Client: My target is a putative Ig domain-containing protein from Leuconostoc, possibly just one domain of it. Its sequence is: MFVSIEEQINAFVADQKFVNAYVDVPFSMVVAYEQNGTINQNVQFSCLSPLPGGLFFDVNTGEIYGTATKWAMSETIVIQVDNDSLRIMVNILNTTKAPDLVIKTDNLPVLLLKTDCAIKISVDGGVGAIQYRAIGLPKGMLCHPTTGVLYGRPIAFGGKVLLTLTVTDTKSQIATRTYWLKMEDEDVKSC

The starting design, a 63-residue minibinder, is: MGKIKFSYLDLQNKKGRIFLVEFSYENFDGKEVTFYFAKLEDENPYQIISKKEFKKLVKEYLQ

Here is the predicted structure of the unmutated complex.
Amino acid sequence: MFVSIEEQINAFVADQKFVNAYVDVPFSMVVAYEQNGTINQNVQFSCLSPLPGGLFFDVNTGEIYGTATKWAMSETIVIQVDNDSLRIMVNILNTTKAPDLVIKTDNLPVLLLKTDCAIKISVDGGVGAIQYRAIGLPKGMLCHPTTGVLYGRPIAFGGKVLLTLTVTDTKSQIATRTYWLKMEDEDVKSC
Amino acid sequence: MGKIKFSYLDLQNKKGRIFLVEFSYENFDGKEVTFYFAKLEDENPYQIISKKEFKKLVKEYLQ
């Protein structure tokens, strides 16, 4: 007697990652692997590629960490779990200070109720992977934490909600921005 | 649902630098829904574009 668990997802969170590190600036990011509805629980990682000088990888936690010692452009780090792999493109820039983390999105589009919608949040600066969080999303909408896409199908009523976006980098920089998110019902087409 | 597909392109040609995004998820009906986004380096926010325009921009900025 076995209960079917066929719909469990075992995958890296996001198919590709692009990150910046900075010469002589401490760096840390965690590679996230979803397994059986949890993140990085009982996951054994391996690194299949050389790491840039000064960076290290923890096979038990999925952390890439350290302080890069040399400039590098488009270095590829390959992380593996079982038969899945993730390619991370890393640029190591010549600066002694990480650029300030900033949410660059100036305004949000008006969303259509009961319609699949998406908004890609624009962020500049920061070190390593960026974590996105949203407070105040309407029902039916989600924030994808590693890609910065707000997506889904908002629930039917006309109006607006107060949406607060927070982004963090691997160096504990935090940026927060608040928006009015408007929703309209244009589901009925004129004939 | 955890079926997210994400592609990010950072491309440059003589006209400038563009950022292009393809994002897919499984909606409530169990269908895969794909959105395409574009942003010139100096412009914000990202704009939703059609698949046709996405392919055109990729081709244009790879040259």

Where does it sit?

Consultant: Mainly against the target's strands around Cys117 to Lys120 and His144 to Gly152, and the neighbouring loops. The structures are computed, and every effect on binding comes from a calculation rather than an experiment. Each variant is compared with the parent sequence, the best design up to that point.

Client: Binder Phe6, in the first strand, rests against target Lys120 and Thr147. Briefly, how does Phe6Leu change predicted binding?

Consultant: It erodes predicted binding. The binder shifts, Leu6 meets target Asp15 and Thr147, and both it and binder Val21 lose Lys120. A flat ring probably covers the lysine's long hydrocarbon stem better than leucine can.

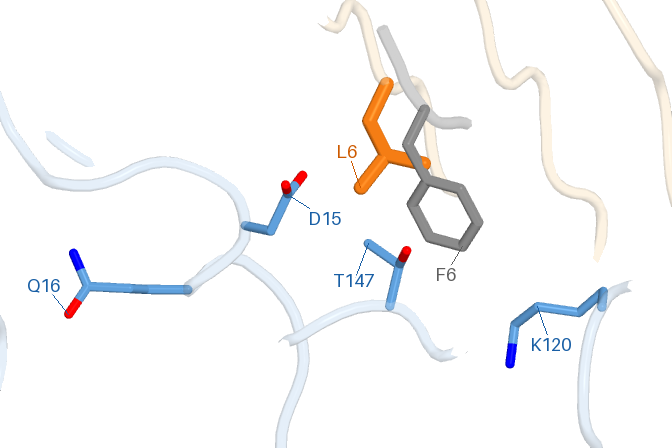
Phe6Leu near target Asp15, Lys120 and Thr147, with the old side chain gray, the new one orange and target residues blue. Each close-up shows one of several predicted models, with close polar atoms joined by dashes; some don't hold up in repeat predictions, and the text doesn't count them.

Client: Binder Asn44, in a loop, touches target Lys104 and hydrogen-bonds to Ser122. My colleague thinks Asn44Phe lowers predicted affinity. Is that so?

Consultant: No, predicted binding is comparable. Phe44 keeps Lys104 but cannot make the hydrogen bond, and binder Val21 slips off Lys120. That bond seems dispensable, or the ring compensates for it.

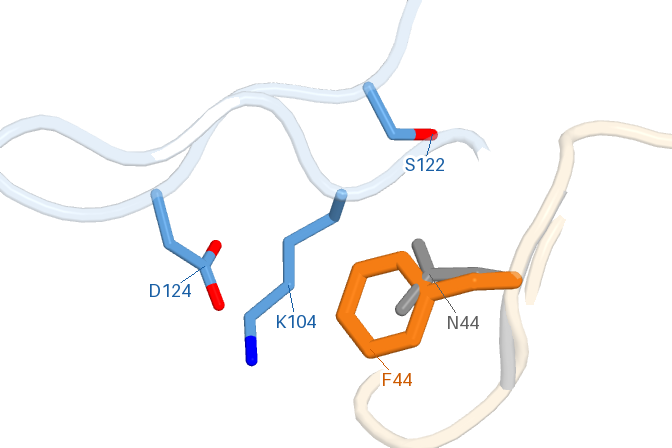
Asn44Phe near target Lys104, Ser122 and Asp124.

Client: What's the likely effect of Lys5Arg, Phe23Ile, Phe35Leu and Ile48Ala together? Binder Phe23 covers target His144, Val149 and Tyr151, and Phe35 covers Asp116 to Ala118. Lys5 and Ile48 only graze target Asp15 and Ala118, respectively.

Consultant: Likely a large loss in binding, with no reliable placement of the binder. Removing two broadly contacting rings is the plausible cause, though no single substitution can be blamed.

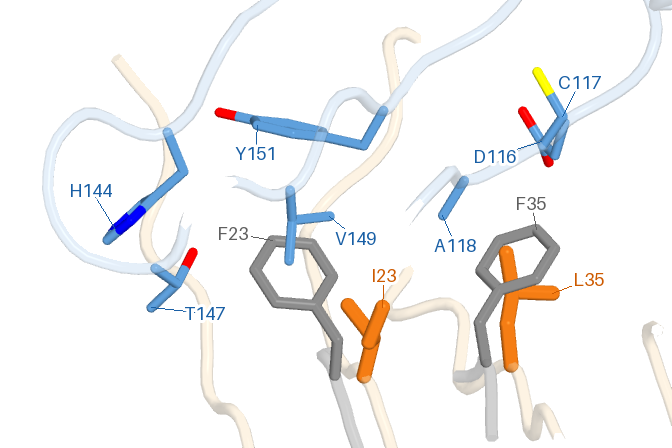
Phe23Ile and Phe35Leu near target Asp116 to Ala118, His144, Val149 and Tyr151.

Client: Predict which way Ile48Asn alone shifts affinity. That binder loop residue just brushes target Ala118.

Consultant: Neither way; affinity is likely unchanged. Asn48 stays equally peripheral. As the binder shifts, its Tyr25 gains a hydrogen bond to the target Gly152 backbone and its Tyr46 backbone gains one to Ser122, while Val21 and Lys39 lose their contacts. These changes may cancel.

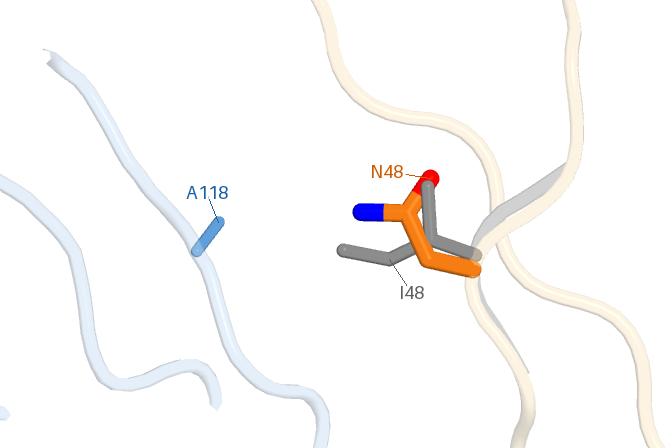
Ile48Asn beside target Ala118.

Client: How do Phe6Ala, Tyr8His, Val33Asp and Tyr46Lys change modelled binding? Binder Phe6 meets target Lys120 and Thr147, Tyr8 meets Phe18, Val33 meets Asp116, and Tyr46 lies along Lys120 to Ser122.

Consultant: They sharply erode predicted binding, and the model finds no dependable arrangement. Besides losing ring surface, the variant could put an acid beside target Asp116 and a lysine beside Lys120, so repulsion may contribute.

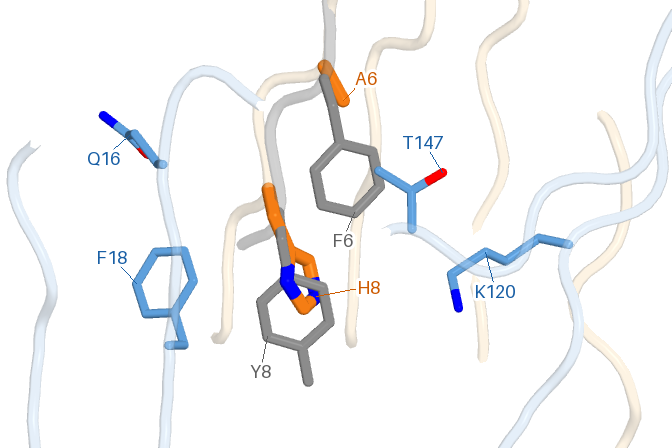
Phe6Ala and Tyr8His near target Gln16, Phe18, Lys120 and Thr147.

Client: Binder Tyr25, in the second strand, lies against target Tyr151 and Gly152. Is Tyr25Leu predicted to bind more poorly, as my colleague suspects?

Consultant: Yes, the prediction agrees with your colleague. Leu25 keeps Tyr151 but loses Gly152. Glycine leaves its backbone exposed, and a long, flat ring probably covers it better.

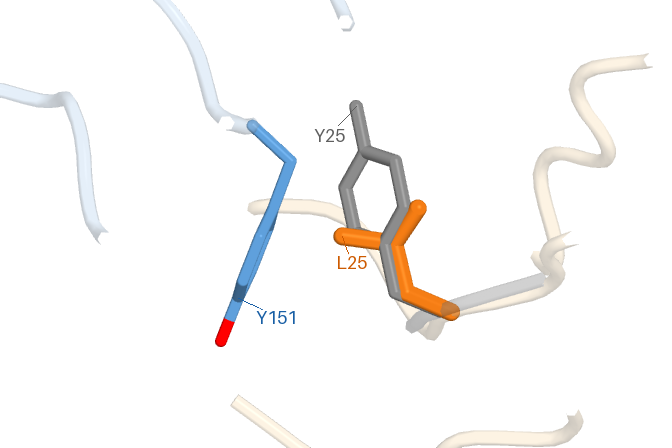
Tyr25Leu beside target Tyr151.

Client: What's the likely effect of Asn27Tyr, Phe28Tyr, Phe37Met and Ile48Met? Binder Asn27 hydrogen-bonds to target Asp116, Phe28 leans on Arg153, Phe37 spans Ala118 to Lys120, and Ile48 skims Ala118.

Consultant: Likely a large loss in binding. Tyr27 hydrogen-bonds to target Asp116 and Arg153, and the methionines keep their predecessors' contacts. However, Tyr28 loses hold, and binder Asp29 loses its salt bridge to Arg153. Disturbing that loop may outweigh the new bond.

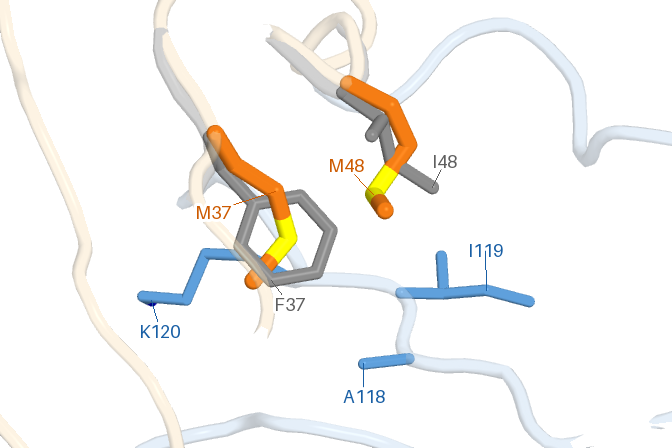
Phe37Met and Ile48Met near target Ala118, Ile119 and Lys120.

Client: Return to binder Phe6, against target Lys120 and Thr147. Which way is Phe6Gln expected to shift affinity?

Consultant: Downward; affinity likely drops. Gln6 retains only Thr147, although binder Phe37 picks up target Val149. Like leucine, glutamine loses Lys120, again suggesting that a ring suits this spot.

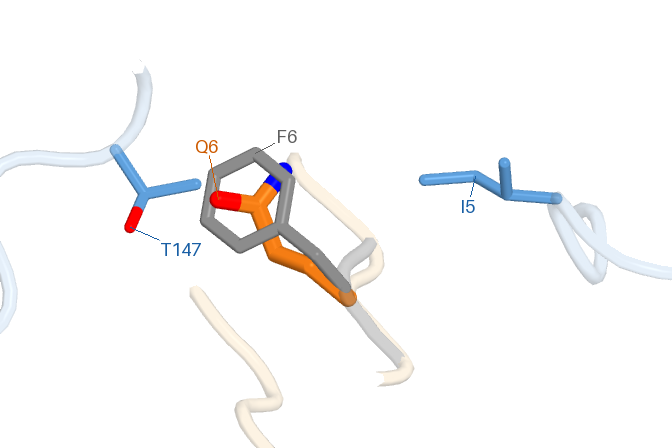
Phe6Gln near target Ile5 and Thr147.

Client: How do Lys5Thr, Phe6Tyr, Val21Ala and Asp42Ser change computed binding? Binder Phe6 and Val21 both contact target Lys120, with Phe6 also on Thr147. Lys5 grazes Asp15, and Asp42 has no stable partner.

Consultant: They boost predicted binding, so this variant becomes the parent sequence. Tyr6 keeps the ring's contacts, adds a hydrogen bond to target Lys120, reaches Phe18, and makes a backbone hydrogen bond with Lys17. Ala21 still touches Lys120, while Thr5 and Ser42 make no lasting contact. Binder Tyr8 gains Lys120, Phe37 gains Val149, and Asn44 bonds to the Lys104 backbone. Tyrosine plausibly suits both the lysine's stem and its charged tip, but its contribution isn't isolated.

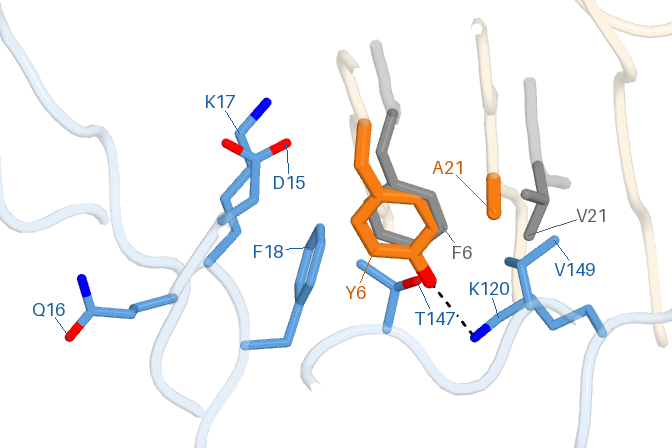
Phe6Tyr and Val21Ala near target Lys17, Phe18, Lys120 and Thr147.

Client: Binder Phe37 now covers target Ala118 to Lys120 and Val149, and Asn44 engages Lys104 and Asp106. Asp10 brushes Asn91, and Arg17 has no steady partner. Does combining Asp10Leu, Arg17Met, Phe37Ile and Asn44Met weaken predicted binding, as my colleague expects?

Consultant: Yes, predicted binding is far weaker. Ile37 keeps only target Lys120, Met44 disengages, and binder Tyr6 loses its bond to Lys120, which Tyr8 and Ala21 also leave. Leu10 reaching target Phe18 and Met17 grazing Asn91 don't compensate. Isoleucine may be too compact to bridge the target's strands, though the other substitutions could share responsibility.

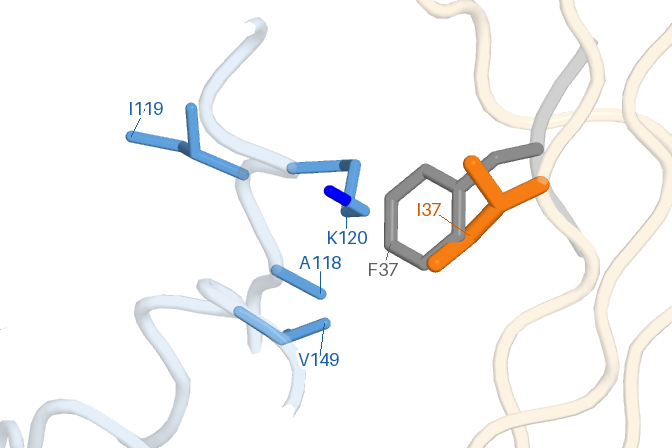
Phe37Ile near target Ala118 to Lys120 and Val149.

Client: Binder Pro45 sits in a loop, in faint contact with target Thr105 and Asn107. What's the likely effect of Pro45Ser?

Consultant: Likely a gain in binding, and this becomes the parent sequence. Ser45 hydrogen-bonds to the target Asp106 backbone. Binder Asn44 trades its bond to Lys104 for one to Asp106 and a backbone-to-backbone bond with Thr105. Proline is rigid and cannot donate a hydrogen bond, so serine probably lets the two loops pair more closely.

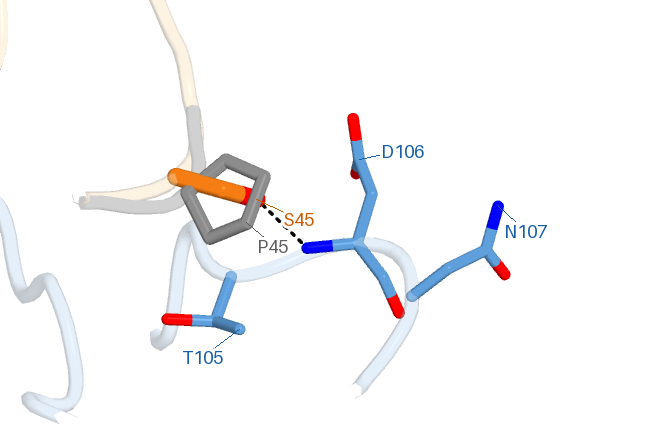
Pro45Ser near target Thr105, Asp106 and Asn107.

Client: Binder Phe35, in the third strand, covers target Asp116, Cys117 and Ala118. Predict the direction for Phe35Trp.

Consultant: Neither direction; affinity is likely unchanged. The binder adjusts and Trp35 covers the same residues. There seems to be room for a larger ring, but nothing extra for it to grip.

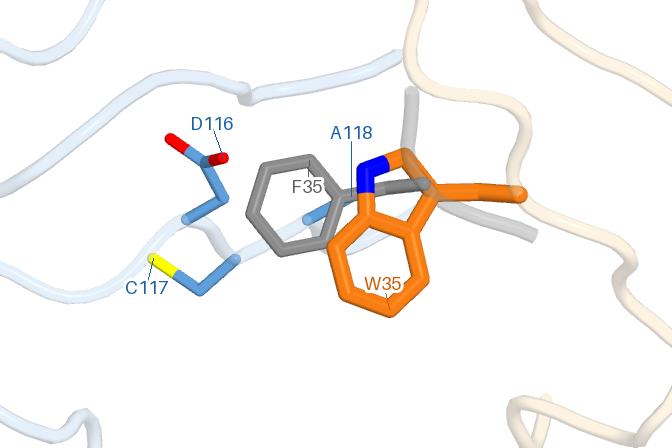
Phe35Trp near target Asp116, Cys117 and Ala118.

Client: How do Phe23Leu, Asp29Val, Phe37Tyr and Tyr46Lys change predicted binding? Binder Phe23 sits on target His144, Val149 and Tyr151, Asp29 pairs with Arg153, Phe37 covers Ala118 to Lys120 and Val149, and Tyr46 follows Lys120 to Ser122.

Consultant: They greatly erode predicted binding, and the modelled binder docks elsewhere. Leu23 meets target Leu48 and Ser49, Tyr37 and Lys46 bond to that leucine's backbone, and Val29 has no partner. These contacts probably reflect loss of the original fit more than a useful second site.

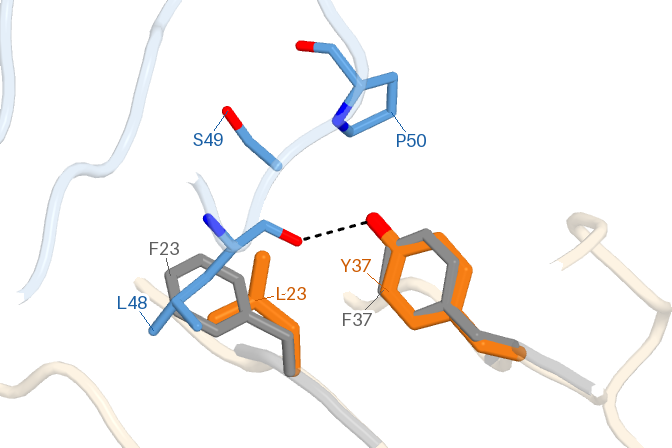
Phe37Tyr and Phe23Leu near target Leu48, Ser49 and Pro50.

Client: My colleague thinks Tyr6Trp, Tyr25Phe, Asn27Leu and Asp29Asn together weaken predicted binding. Binder Tyr6 hydrogen-bonds to target Lys120 and Asn27 to Asp116, Tyr25 covers Tyr151 and Gly152, and Asp29 pairs with Arg153. Your opinion?

Consultant: The prediction backs your colleague, by a wide margin. Trp6 rests on target Lys120 and Thr147 without the hydrogen bond, and Phe25 keeps the tyrosine's contacts. Leu27 hardly reaches Asp116, Asn29 loses the salt bridge, and binder Ala21 and Phe28 lose their contacts. Since the overall placement holds, the missing polar interactions likely matter, at least collectively.

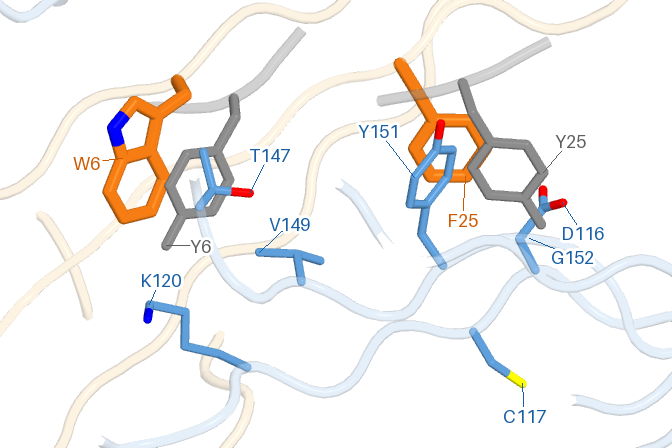
Tyr6Trp and Tyr25Phe near target Lys120, Thr147, Tyr151 and Gly152.

Client: What's the likely effect of Phe23Leu, Asp29Leu, Phe35Trp and Phe37Leu? Those three binder rings cover the target's strands, and Asp29 pairs with Arg153.

Consultant: Likely a large loss in binding, with no convincing complex. Phe35Trp is tolerated alone, so suspicion falls on the two lost rings and the lost charge.

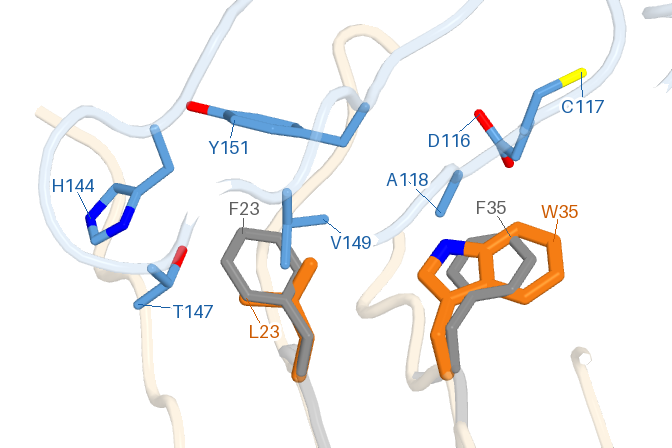
Phe35Trp and Phe23Leu near target Asp116 to Ala118, His144, Val149 and Tyr151.

Client: Predict the direction for Ile4Tyr, Asp29Tyr, Phe35Arg and Phe37Glu. Binder Ile4 touches target His144 and Tyr151, Asp29 pairs with Arg153, and Phe35 and Phe37 together cover Asp116 to Lys120.

Consultant: Downward; affinity likely drops steeply, and the binder's position becomes uncertain. Arginine and glutamate might seem to complement target Asp116 and Lys120, but burying charges in place of rings is probably costly. The salt bridge is forfeited too, and Ile4Tyr can't be judged separately.

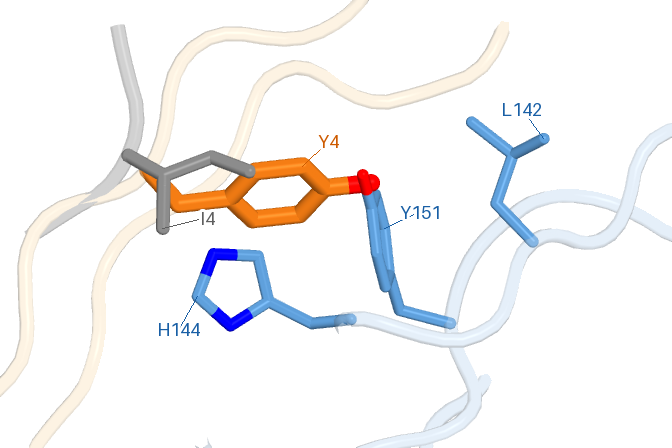
Ile4Tyr near target Leu142, His144 and Tyr151.

Client: Binder Leu62, in the helix, touches target Val13. How does Leu62Met change modelled binding?

Consultant: It leaves predicted binding as is. Met62 keeps Val13, suggesting that either nonpolar side chain serves.

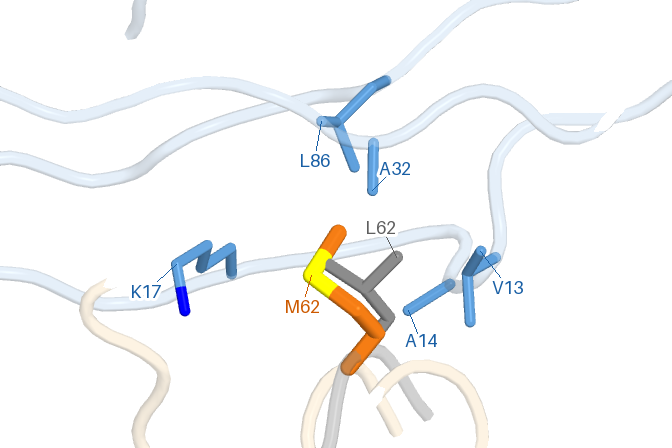
Leu62Met near target Val13, Ala14 and Ala32.

Client: Binder Ile48 still only skims target Ala118. Is my colleague right that Ile48Leu is predicted to bind more poorly?

Consultant: No, predicted binding is comparable. Leu48 makes no steady contact, and binder Phe28 and Phe37 lose target Arg153 and Val149, respectively. The contacts don't explain why that costs so little.

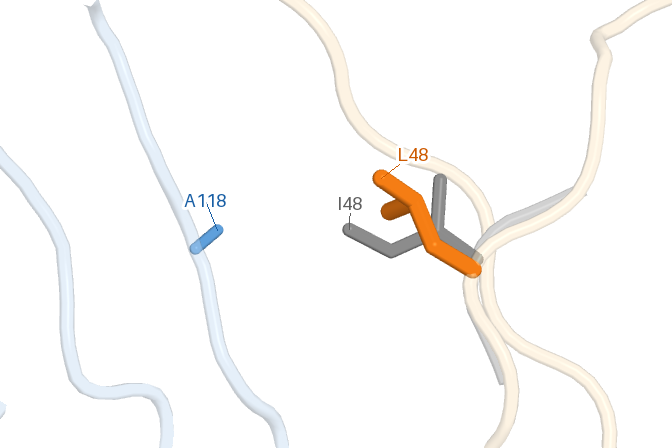
Ile48Leu beside target Ala118.

Client: Which design comes out best?

Consultant: The one carrying Lys5Thr, Phe6Tyr, Val21Ala, Asp42Ser and Pro45Ser. Its interface is confidently modelled, and it is predicted to bind far better than the start. Its sequence is: MGKITYSYLDLQNKKGRIFLAEFSYENFDGKEVTFYFAKLESENSYQIISKKEFKKLVKEYLQ

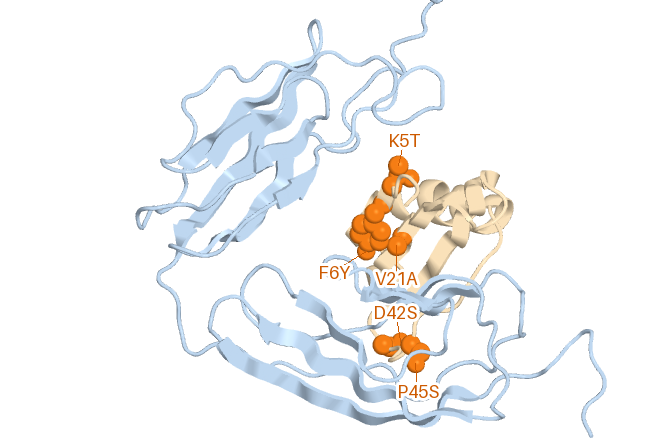
The final complex, with the target pale blue, the binder pale orange and side chains that differ from the start as orange spheres.

Client: So what does this target want from a binder?

Consultant: The predictions favor aromatic rings laid across its strands. Binder Tyr6 meets target Lys120 and Thr147, and Tyr25 covers Tyr151 and Gly152; leucine alone does worse at either position. Phe or Trp serves at binder position 35. Phe23, Phe37 and Tyr46 also look worth keeping, though they are only ever replaced alongside other residues.

Around those rings, the predictions favor matched polar groups: binder Asn27 for target Asp116, Asp29 for Arg153, and a small hydrogen-bonding serine at 45 for the Asp106 backbone. Binder positions 44, 48 and 62 tolerate some change. The predictions disfavor swapping the central rings for aliphatic or charged side chains, stripping several polar partners at once, and keeping proline at 45.